The target is L-dopachrome isomerase from Unionidae.

Target sequence: MTLTHVTVVLRTNVPPESIQKEFLSKMTTFISNLFGAETGNVVVELHTNIQMMRAGSTSPMINMNVHHNSDKVGTAKVELAGSIAQFLSREISMPFDRTQVLFFDTRKCS

Starting nanobody binder, numbered sequentially along the chain: QVQLQESGGGLVQPGGSLRLSCAASGTDIEDYGMGWYRQAPGKERELVASIFINDYTKYAESVEGRFTISRDNVKNTLYLQMNSLKPEDTAMYYCRDFKSLSWGQGTQVTVSS

This is the structural model for those sequences.
């Protein structure tokens, strides 16, 4: 059985000061629980102060790419993306409807 | 172990209403979001409505304006209020927890004249 690995790359227009210092560890734990991956197999990469616009607005927003080798994603993209958006809304006050989550299966990118 | 139990289905005339319930245990429905799905005979199971934090909800186009998803986090129960029912809403209805991706056993909704 191949161990699950997940790398998440977050890009947002909010400044780093608006994101709590515990965010990287909280996101790691959240992704670990969501995918059933050991925390040692989770990578979280956060990019702040990005110039971004969605639907003509520069209001707070986030784009997140999830690179994974998990069979869980398959037909459950809406469910998993919603769970991630809910986490971001709770933890950093990111508007739920201005969060985009895309999934990339690393087994298909080699 | 996550357990999901749907109830509230039945036979109803077109234009009628039903309220479905999904009692959850083994998971906190507030933490990850939940959804209602339906499956008509010979068709794939489809997402009908989903609910997330701060009652952020999304609906399939075919039910928007007629169905309302809601939840009671104290009772750990998910609801689907179905109004203005049509024959094409006839299906087995399932709830789903978005962390475990578990399914309930389903409750049958039949809309016929």
């Amino acid at each position: 059985m191949t161990l699950t690995h997940v790398t998440v790359v977050l890009r947002t227009n909010v400044p780093p000061e608006s994101i709590q210092k515990e965010f990287l560890s909280k996101m790691t734990t959240f992704i670990s629980n969501l995918f059933g991956a050991e925390t040692g197999n989770v990578v979280v990469e956060l990019h702040t102060n990005i110039q971004m616009m969605r639907a003509g607005s520069t209001s707070p927003m986030i784009n997140m790419n999830v690179h994974h080798n998990s069979d869980k994603v398959g037909t459950a993209k809406v469910e998993l993306a919603g769970s991630i958006a809910q986490f971001l809304s709770r933890e950093i006050s990111m508007p739920f409807d201005r969060t985009q989550v895309l999934f990339f299966d690393t087994r298909k990118c080699s | 172990q996550v357990q999901l139990q749907e109830s509230g289905g039945g036979l109803v005339q077109p234009g009628g209403s039903l309220r479905l319930s999904c009692a959850a245990s083994g998971t906190d429905i507030e933490d990850y979001g939940m959804g209602w799905y339906r499956q008509a005979p010979g068709k794939e199971r489809e997402l009908v409505a989903s609910i997330f934090i701060n009652d952020y909800t999304k609906y399939a186009e075919s039910v928007e304006g007629r169905f309302t998803i809601s939840r009671d986090n104290v009772k750990n129960t998910l609801y689907l209020q179905m109004n203005s029912l049509k024959p094409e809403d006839t299906a087995m209805y399932y709830c789903r927890d978005f962390k475990s991706l578990s399914w309930g056993q389903g409750t049958q909704v039949t809309v016929s004249s």

All structures and binding outcomes here are computer predictions, not measurements.

## Trial 1: position 101

Substituting L to Y at position 101, in the binder's CDR3, is predicted to be strongly deleterious. The leucine packs against target A76 and E79, whereas the variant cannot be placed reliably on the target. The larger, more rigid tyrosine may not fit this site.

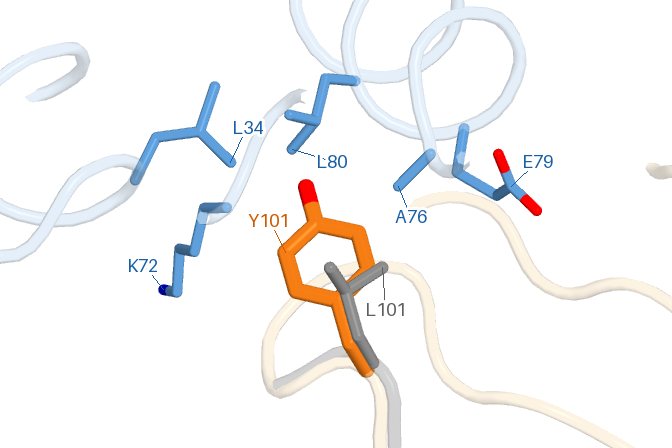
L to Y at position 101, overlaid on the earlier pose near target A76 and E79, with the old side chain gray, the new one orange and target residues blue. The close-ups each come from a single predicted structure, whose polar contacts are dashed; some don't hold up in repeat predictions, and the text doesn't count them.

## Trial 2: positions 53 and 99

Combining I to D at position 53 (CDR2) with K to F at position 99 (CDR3) ranks far better than the starting design, and both substitutions are carried forward. Binder D53 retains the isoleucine's backbone hydrogen bond and packing with target Q86. It adds further hydrogen bonding to Q86, packing on target F96 and a salt bridge to target R90, which the isoleucine only rested against.

Binder K99 packs only on target N33, while the phenylalanine also reaches hydrophobic F30 and L34 and forms a backbone hydrogen bond to K72. Target R90 additionally gains a backbone hydrogen bond with binder E30 and a salt bridge with binder D31. Charge pairing and hydrophobic burial both plausibly contribute, but this trial cannot separate them.

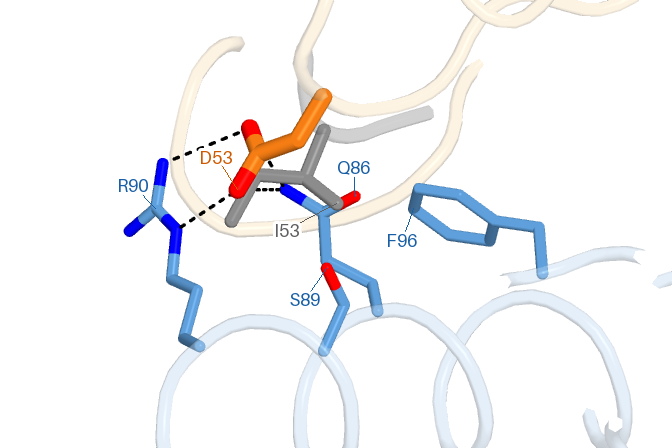
I to D at position 53, with target Q86, R90 and F96.

## Trial 3: positions 53 and 96

Together, D to E at position 53 and R to Y at position 96 (CDR3) rank far worse than the best design so far. No dependable binding pose emerges. Tyrosine cannot replace the salt bridge from binder R96 to target E79, and the longer glutamate may misplace its charge relative to target R90. Either could be responsible.

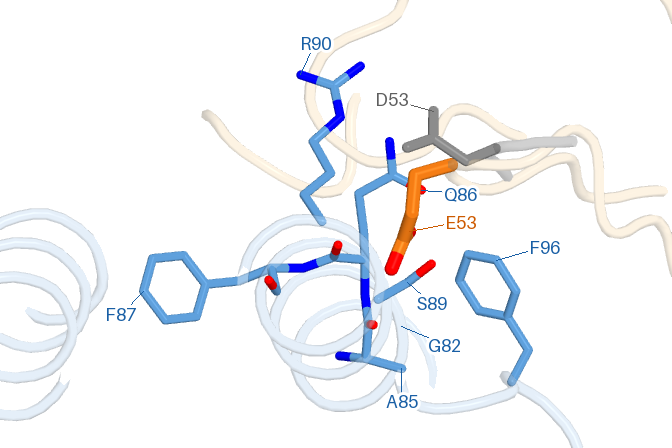
D to E at position 53, overlaid on the earlier pose near target Q86 and R90.

## Trial 4: positions 32 and 52

The pairing of Y to S at position 32 (CDR1) and F to Y at position 52 (CDR2) is predicted to be beneficial, and both are retained. Binder Y32 packs on target F30, whereas the serine only grazes target Q86. Binder Y52 sits against target G82 and F96, as the phenylalanine does. Binder E30 loses its backbone hydrogen bond to target Q86, and binder D53 its packing on target F96. The contacts do not explain the improvement.

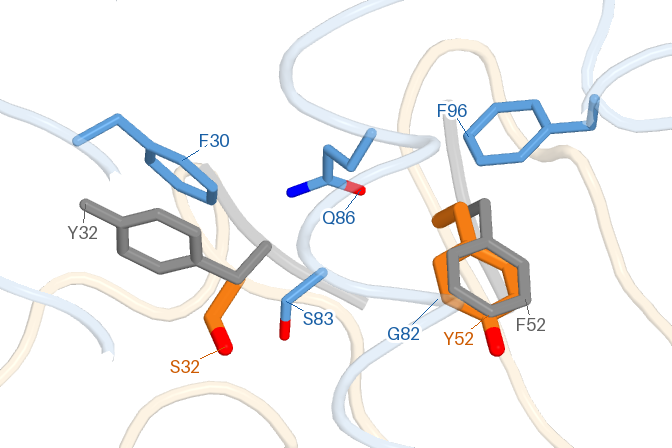
Y to S at position 32 and F to Y at position 52, with target F30, G82, Q86 and F96.

## Trial 5: position 33

With G to P at position 33, in CDR1, the design ranks better and becomes the best design so far. The glycine hardly reaches target Q86, but the proline ring packs against both S83 and Q86 on the target helix. This packing, and perhaps a stiffer loop, appears to outweigh the loss of the backbone hydrogen bond between binder F99 and target K72.

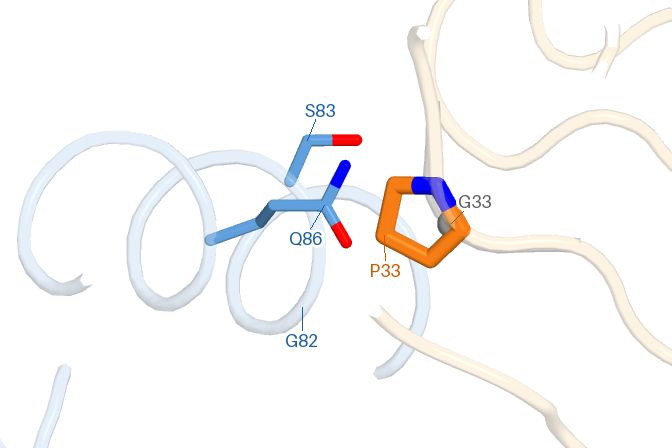
G to P at position 33, with target G82, S83 and Q86.

## Trial 6: positions 32 and 98

A large deleterious effect is predicted for S to K at position 32 with F to I at position 98 (CDR3). Binder F98 packs on target E79 and makes a backbone hydrogen bond to S83, while binder S32 is marginal to the interface. The variant has no reliable pose. Losing the flat ring may matter, although the long, charged lysine could also interfere.

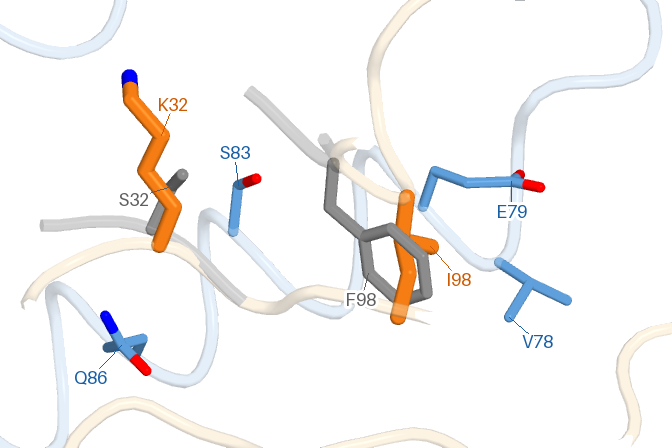
S to K at position 32 and F to I at position 98, overlaid on the earlier pose near target E79, S83 and Q86.

## Trial 7: positions 52 and 98

Reverting Y to F at position 52 while substituting F to R at position 98 ranks far worse. The model no longer settles on a pose. Phenylalanine at binder position 52 is tolerated in earlier designs, so the arginine is the likelier cause. Although target E79 is acidic, it may be better served here by a ring lying against its side chain than by another positive charge.

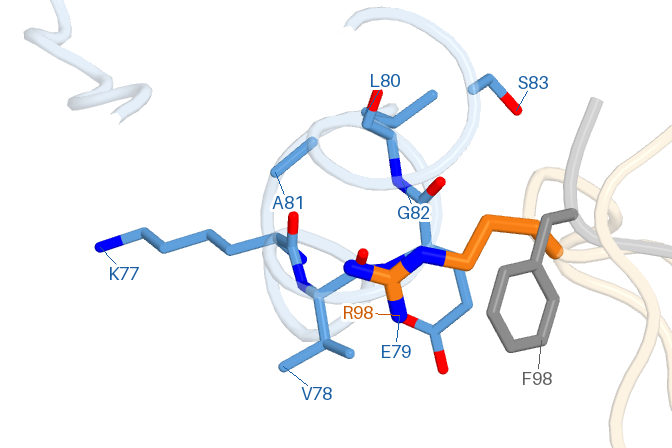
F to R at position 98, overlaid on the earlier pose near target E79, G82 and S83.

## Trial 8: positions 33 and 52

The variant carrying P to L at position 33 and Y to D at position 52 also ranks far worse. Its placement on the target is uncertain. Leucine may crowd target S83 and Q86, where the proline fits, and aspartate puts a charge where an aromatic ring covers target G82 and F96. Their separate effects are unknown.

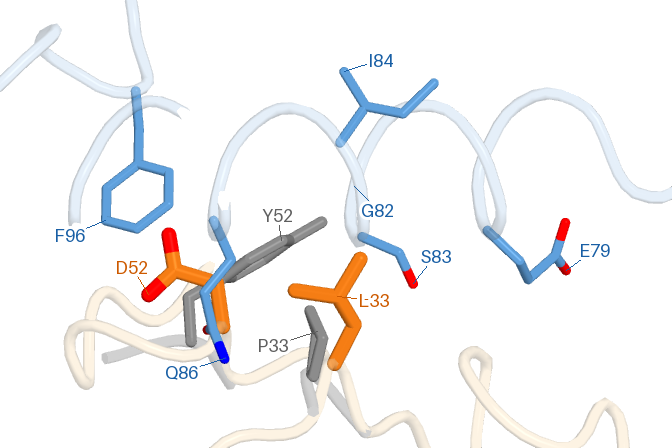
P to L at position 33 and Y to D at position 52, overlaid on the earlier pose near target G82, S83, Q86 and F96.

## Trial 9: position 33

On its own, P to S at position 33 is predicted to be strongly deleterious. The proline's packing on target S83 and Q86 gives way to an unresolved pose. Lost packing is an incomplete explanation, since glycine supports a pose earlier. The loop may favor a backbone shape that proline and glycine adopt more readily than serine.

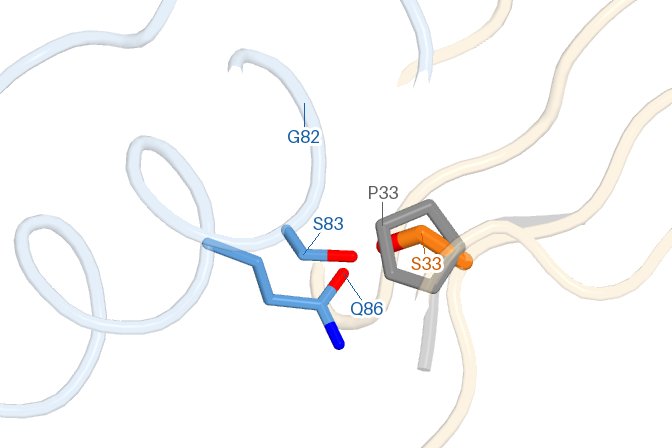
P to S at position 33, overlaid on the earlier pose near target S83 and Q86.

## Trial 10: position 98

Enlarging the ring, F to W at position 98, ranks far worse than the best design so far. The tryptophan still packs on target E79 and now reaches G82, but the backbone hydrogen bond to target S83 disappears. The added bulk may displace CDR3 from its preferred position against the helix.

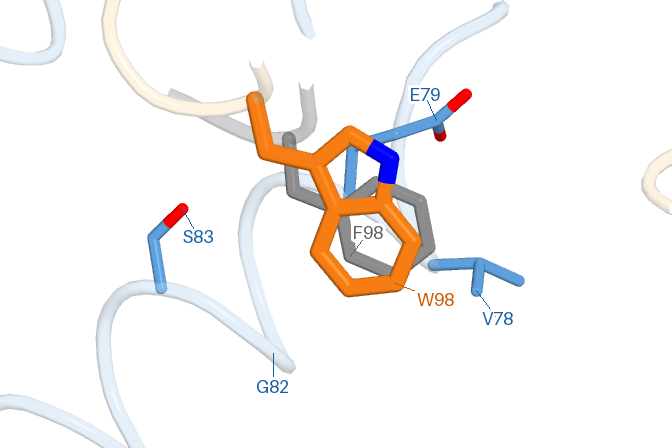
F to W at position 98, with target E79, G82 and S83.

## Trial 11: position 99

The substitution F to G at position 99 is predicted to be deleterious. Glycine gives up the packing on target F30, N33 and L34 and the backbone hydrogen bond to target S83, which it now only brushes. Binder L101 also loses contact with target L80. Leaving this largely hydrophobic patch uncovered probably accounts for the decline.

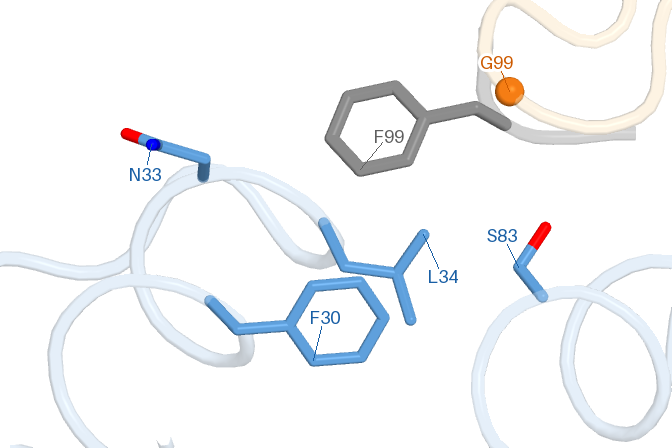
F to G at position 99, with target F30, N33, L34 and S83.

## Trial 12: positions 32 and 53

Introducing S to D at position 32 with D to G at position 53 ranks far worse. Binder G53 keeps only the backbone hydrogen bond to target Q86, losing the side-chain interactions with Q86 and R90. Binder D32 finds no stable partner, so the relocated charge does not appear to compensate. CDR3 also loosens: binder F99 loses its packing on target N33 and backbone hydrogen bond to S83, and binder L101 leaves target L80.

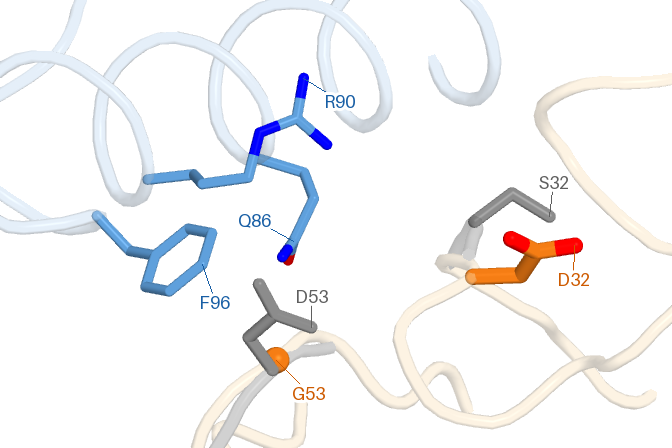
S to D at position 32 and D to G at position 53, with target Q86, R90 and F96.

## Trial 13: position 99

F to M at position 99 is predicted to be neutral, and the best design so far keeps its phenylalanine. Methionine packs on target F30 and S83, without the contacts to N33 and L34 or the backbone hydrogen bond to S83. Taken with the glycine result, this suggests that a sizeable hydrophobic side chain reaching target F30 matters more than aromaticity.

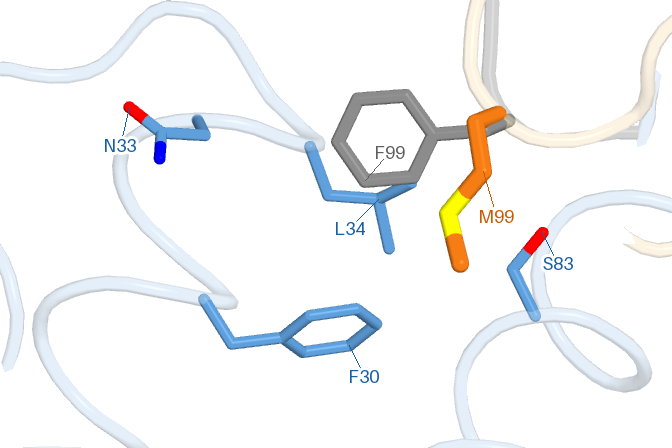
F to M at position 99, with target F30, N33, L34 and S83.

## Trial 14: positions 53 and 101

When D to F at position 53 accompanies L to F at position 101, the design ranks far worse. No credible pose is found. Phenylalanine at binder position 53 cannot form a salt bridge with target R90. At position 101, a ring may fit poorly where leucine nestles among target K72, A76, E79 and L80, as the earlier tyrosine also suggests.

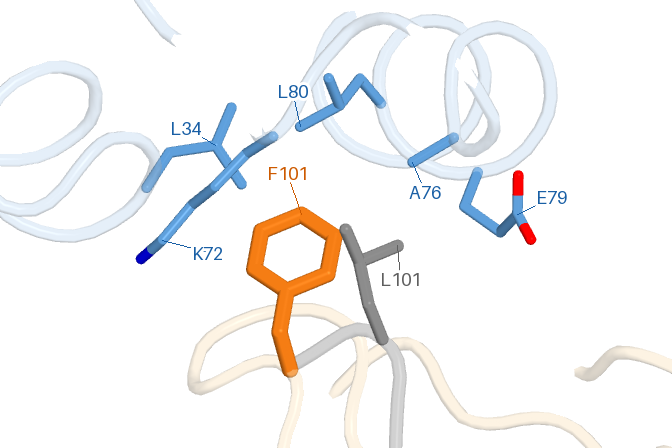
L to F at position 101, with target K72, A76, E79 and L80.

## Trial 15: positions 96 and 98

Jointly, R to F at position 96 and F to T at position 98 are predicted to be strongly deleterious. The complex is not modelled with confidence. Both original binder residues pack on target E79, and the arginine also pairs with its charge. Removing the salt bridge and the neighboring ring together may leave this glutamate poorly matched.

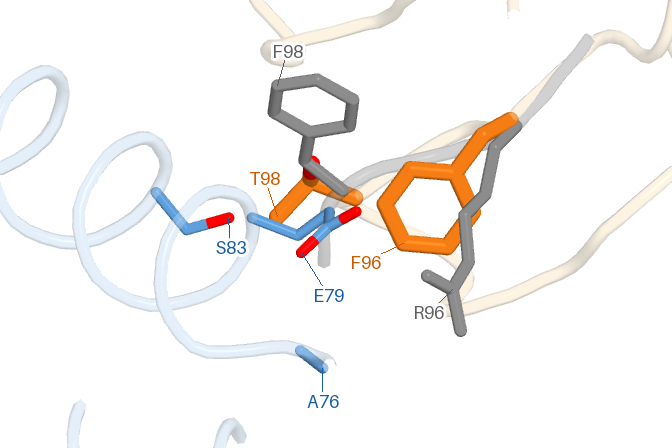
R to F at position 96 and F to T at position 98, overlaid on the earlier pose near target A76, E79 and S83.

## Trial 16: position 98

Adding a hydroxyl group, F to Y at position 98, ranks far worse. The binder adopts a different pose, with the tyrosine against target P15 instead of E79 and S83. As with tryptophan, this suggests that the original site has little room for anything larger or more polar than phenylalanine.

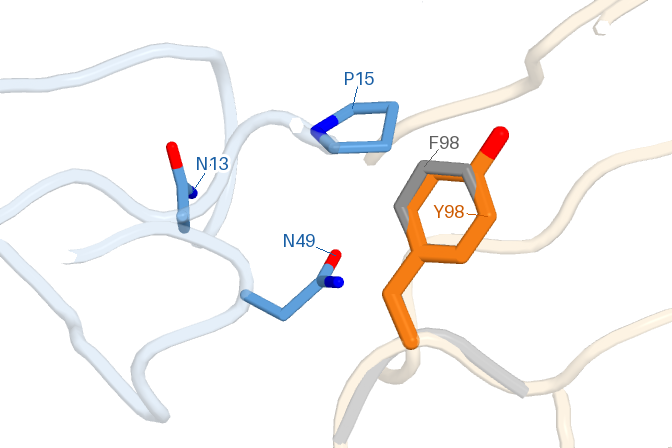
F to Y at position 98, with the old binder overlaid on the new pose near target N13, P15 and N49.

## Trial 17: positions 31 and 53

The combination of D to L at position 31 (CDR1) and D to S at position 53 is predicted to be deleterious. Both positions keep their backbone hydrogen bonds to target Q86, and binder S53 still packs against it. However, the serine lacks the aspartate's additional hydrogen bonding to Q86 and all contact with target R90, and binder F99 loses its backbone hydrogen bond to target S83. The missing salt bridge is a likely cause, though it is not isolated.

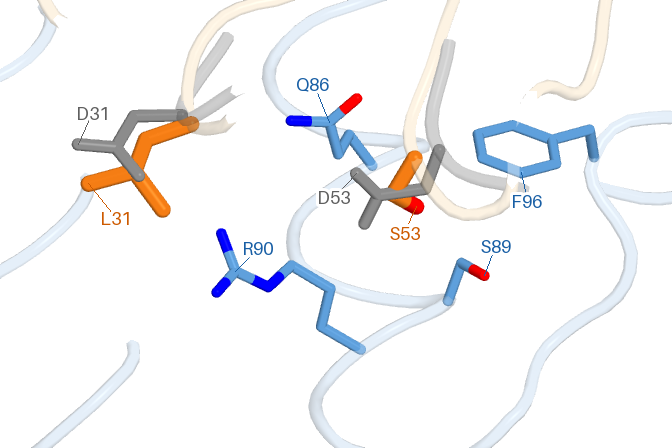
D to L at position 31 and D to S at position 53, with target Q86 and R90.

## Trial 18: positions 32 and 99

With S to R at position 32 and F to G at position 99, the design ranks far worse. It has no well-defined pose. The glycine alone uncovers target F30 and L34 but causes a smaller decline, so replacing the small serine near target Q86 with a long, charged arginine probably adds to the penalty.

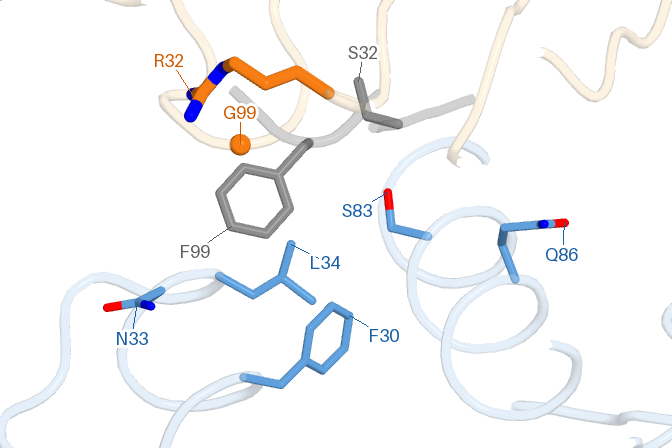
S to R at position 32 and F to G at position 99, with target F30, L34, S83 and Q86.

## Overall best design

The design from trial 5 is the best overall, ranking far better than the start with a confidently predicted interface. It carries Y to S at position 32, G to P at position 33, F to Y at position 52, I to D at position 53 and K to F at position 99.

Final sequence: QVQLQESGGGLVQPGGSLRLSCAASGTDIEDSPMGWYRQAPGKERELVASIYDNDYTKYAESVEGRFTISRDNVKNTLYLQMNSLKPEDTAMYYCRDFFSLSWGQGTQVTVSS

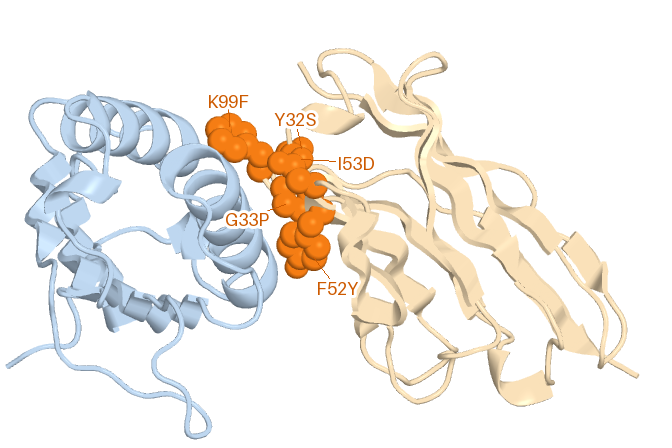
The whole final complex, with the target pale blue, the binder pale orange and side chains that differ from the start as orange spheres.

## What the predictions favor

The predictions favor a binder that follows the target helix from E79 to R90, with complementary charges at either end. Binder R96 pairs with target E79, supported by a hydrogen bond from framework Y37. Binder D53 engages target Q86 and R90, alongside backbone hydrogen bonds from binder E30 and D31. Every replacement of R96 or D53 ranks worse, although always in combination with another substitution.

Between these charges, close fit appears decisive. The favored binder residues are proline at position 33 against target S83 and Q86, an aromatic ring at 52 over target G82 and F96, and phenylalanine specifically at 98 against target E79. Position 99 suits a large hydrophobic residue, phenylalanine or methionine, reaching target F30, and 101 suits leucine beside target A76 and L80.

The predictions argue against serine at binder position 33, tryptophan or tyrosine at 98, glycine at 99 and tyrosine at 101. On the weaker evidence of paired substitutions, they also disfavor charged residues at 32, leucine at 33, aspartate at 52 and phenylalanine at 101.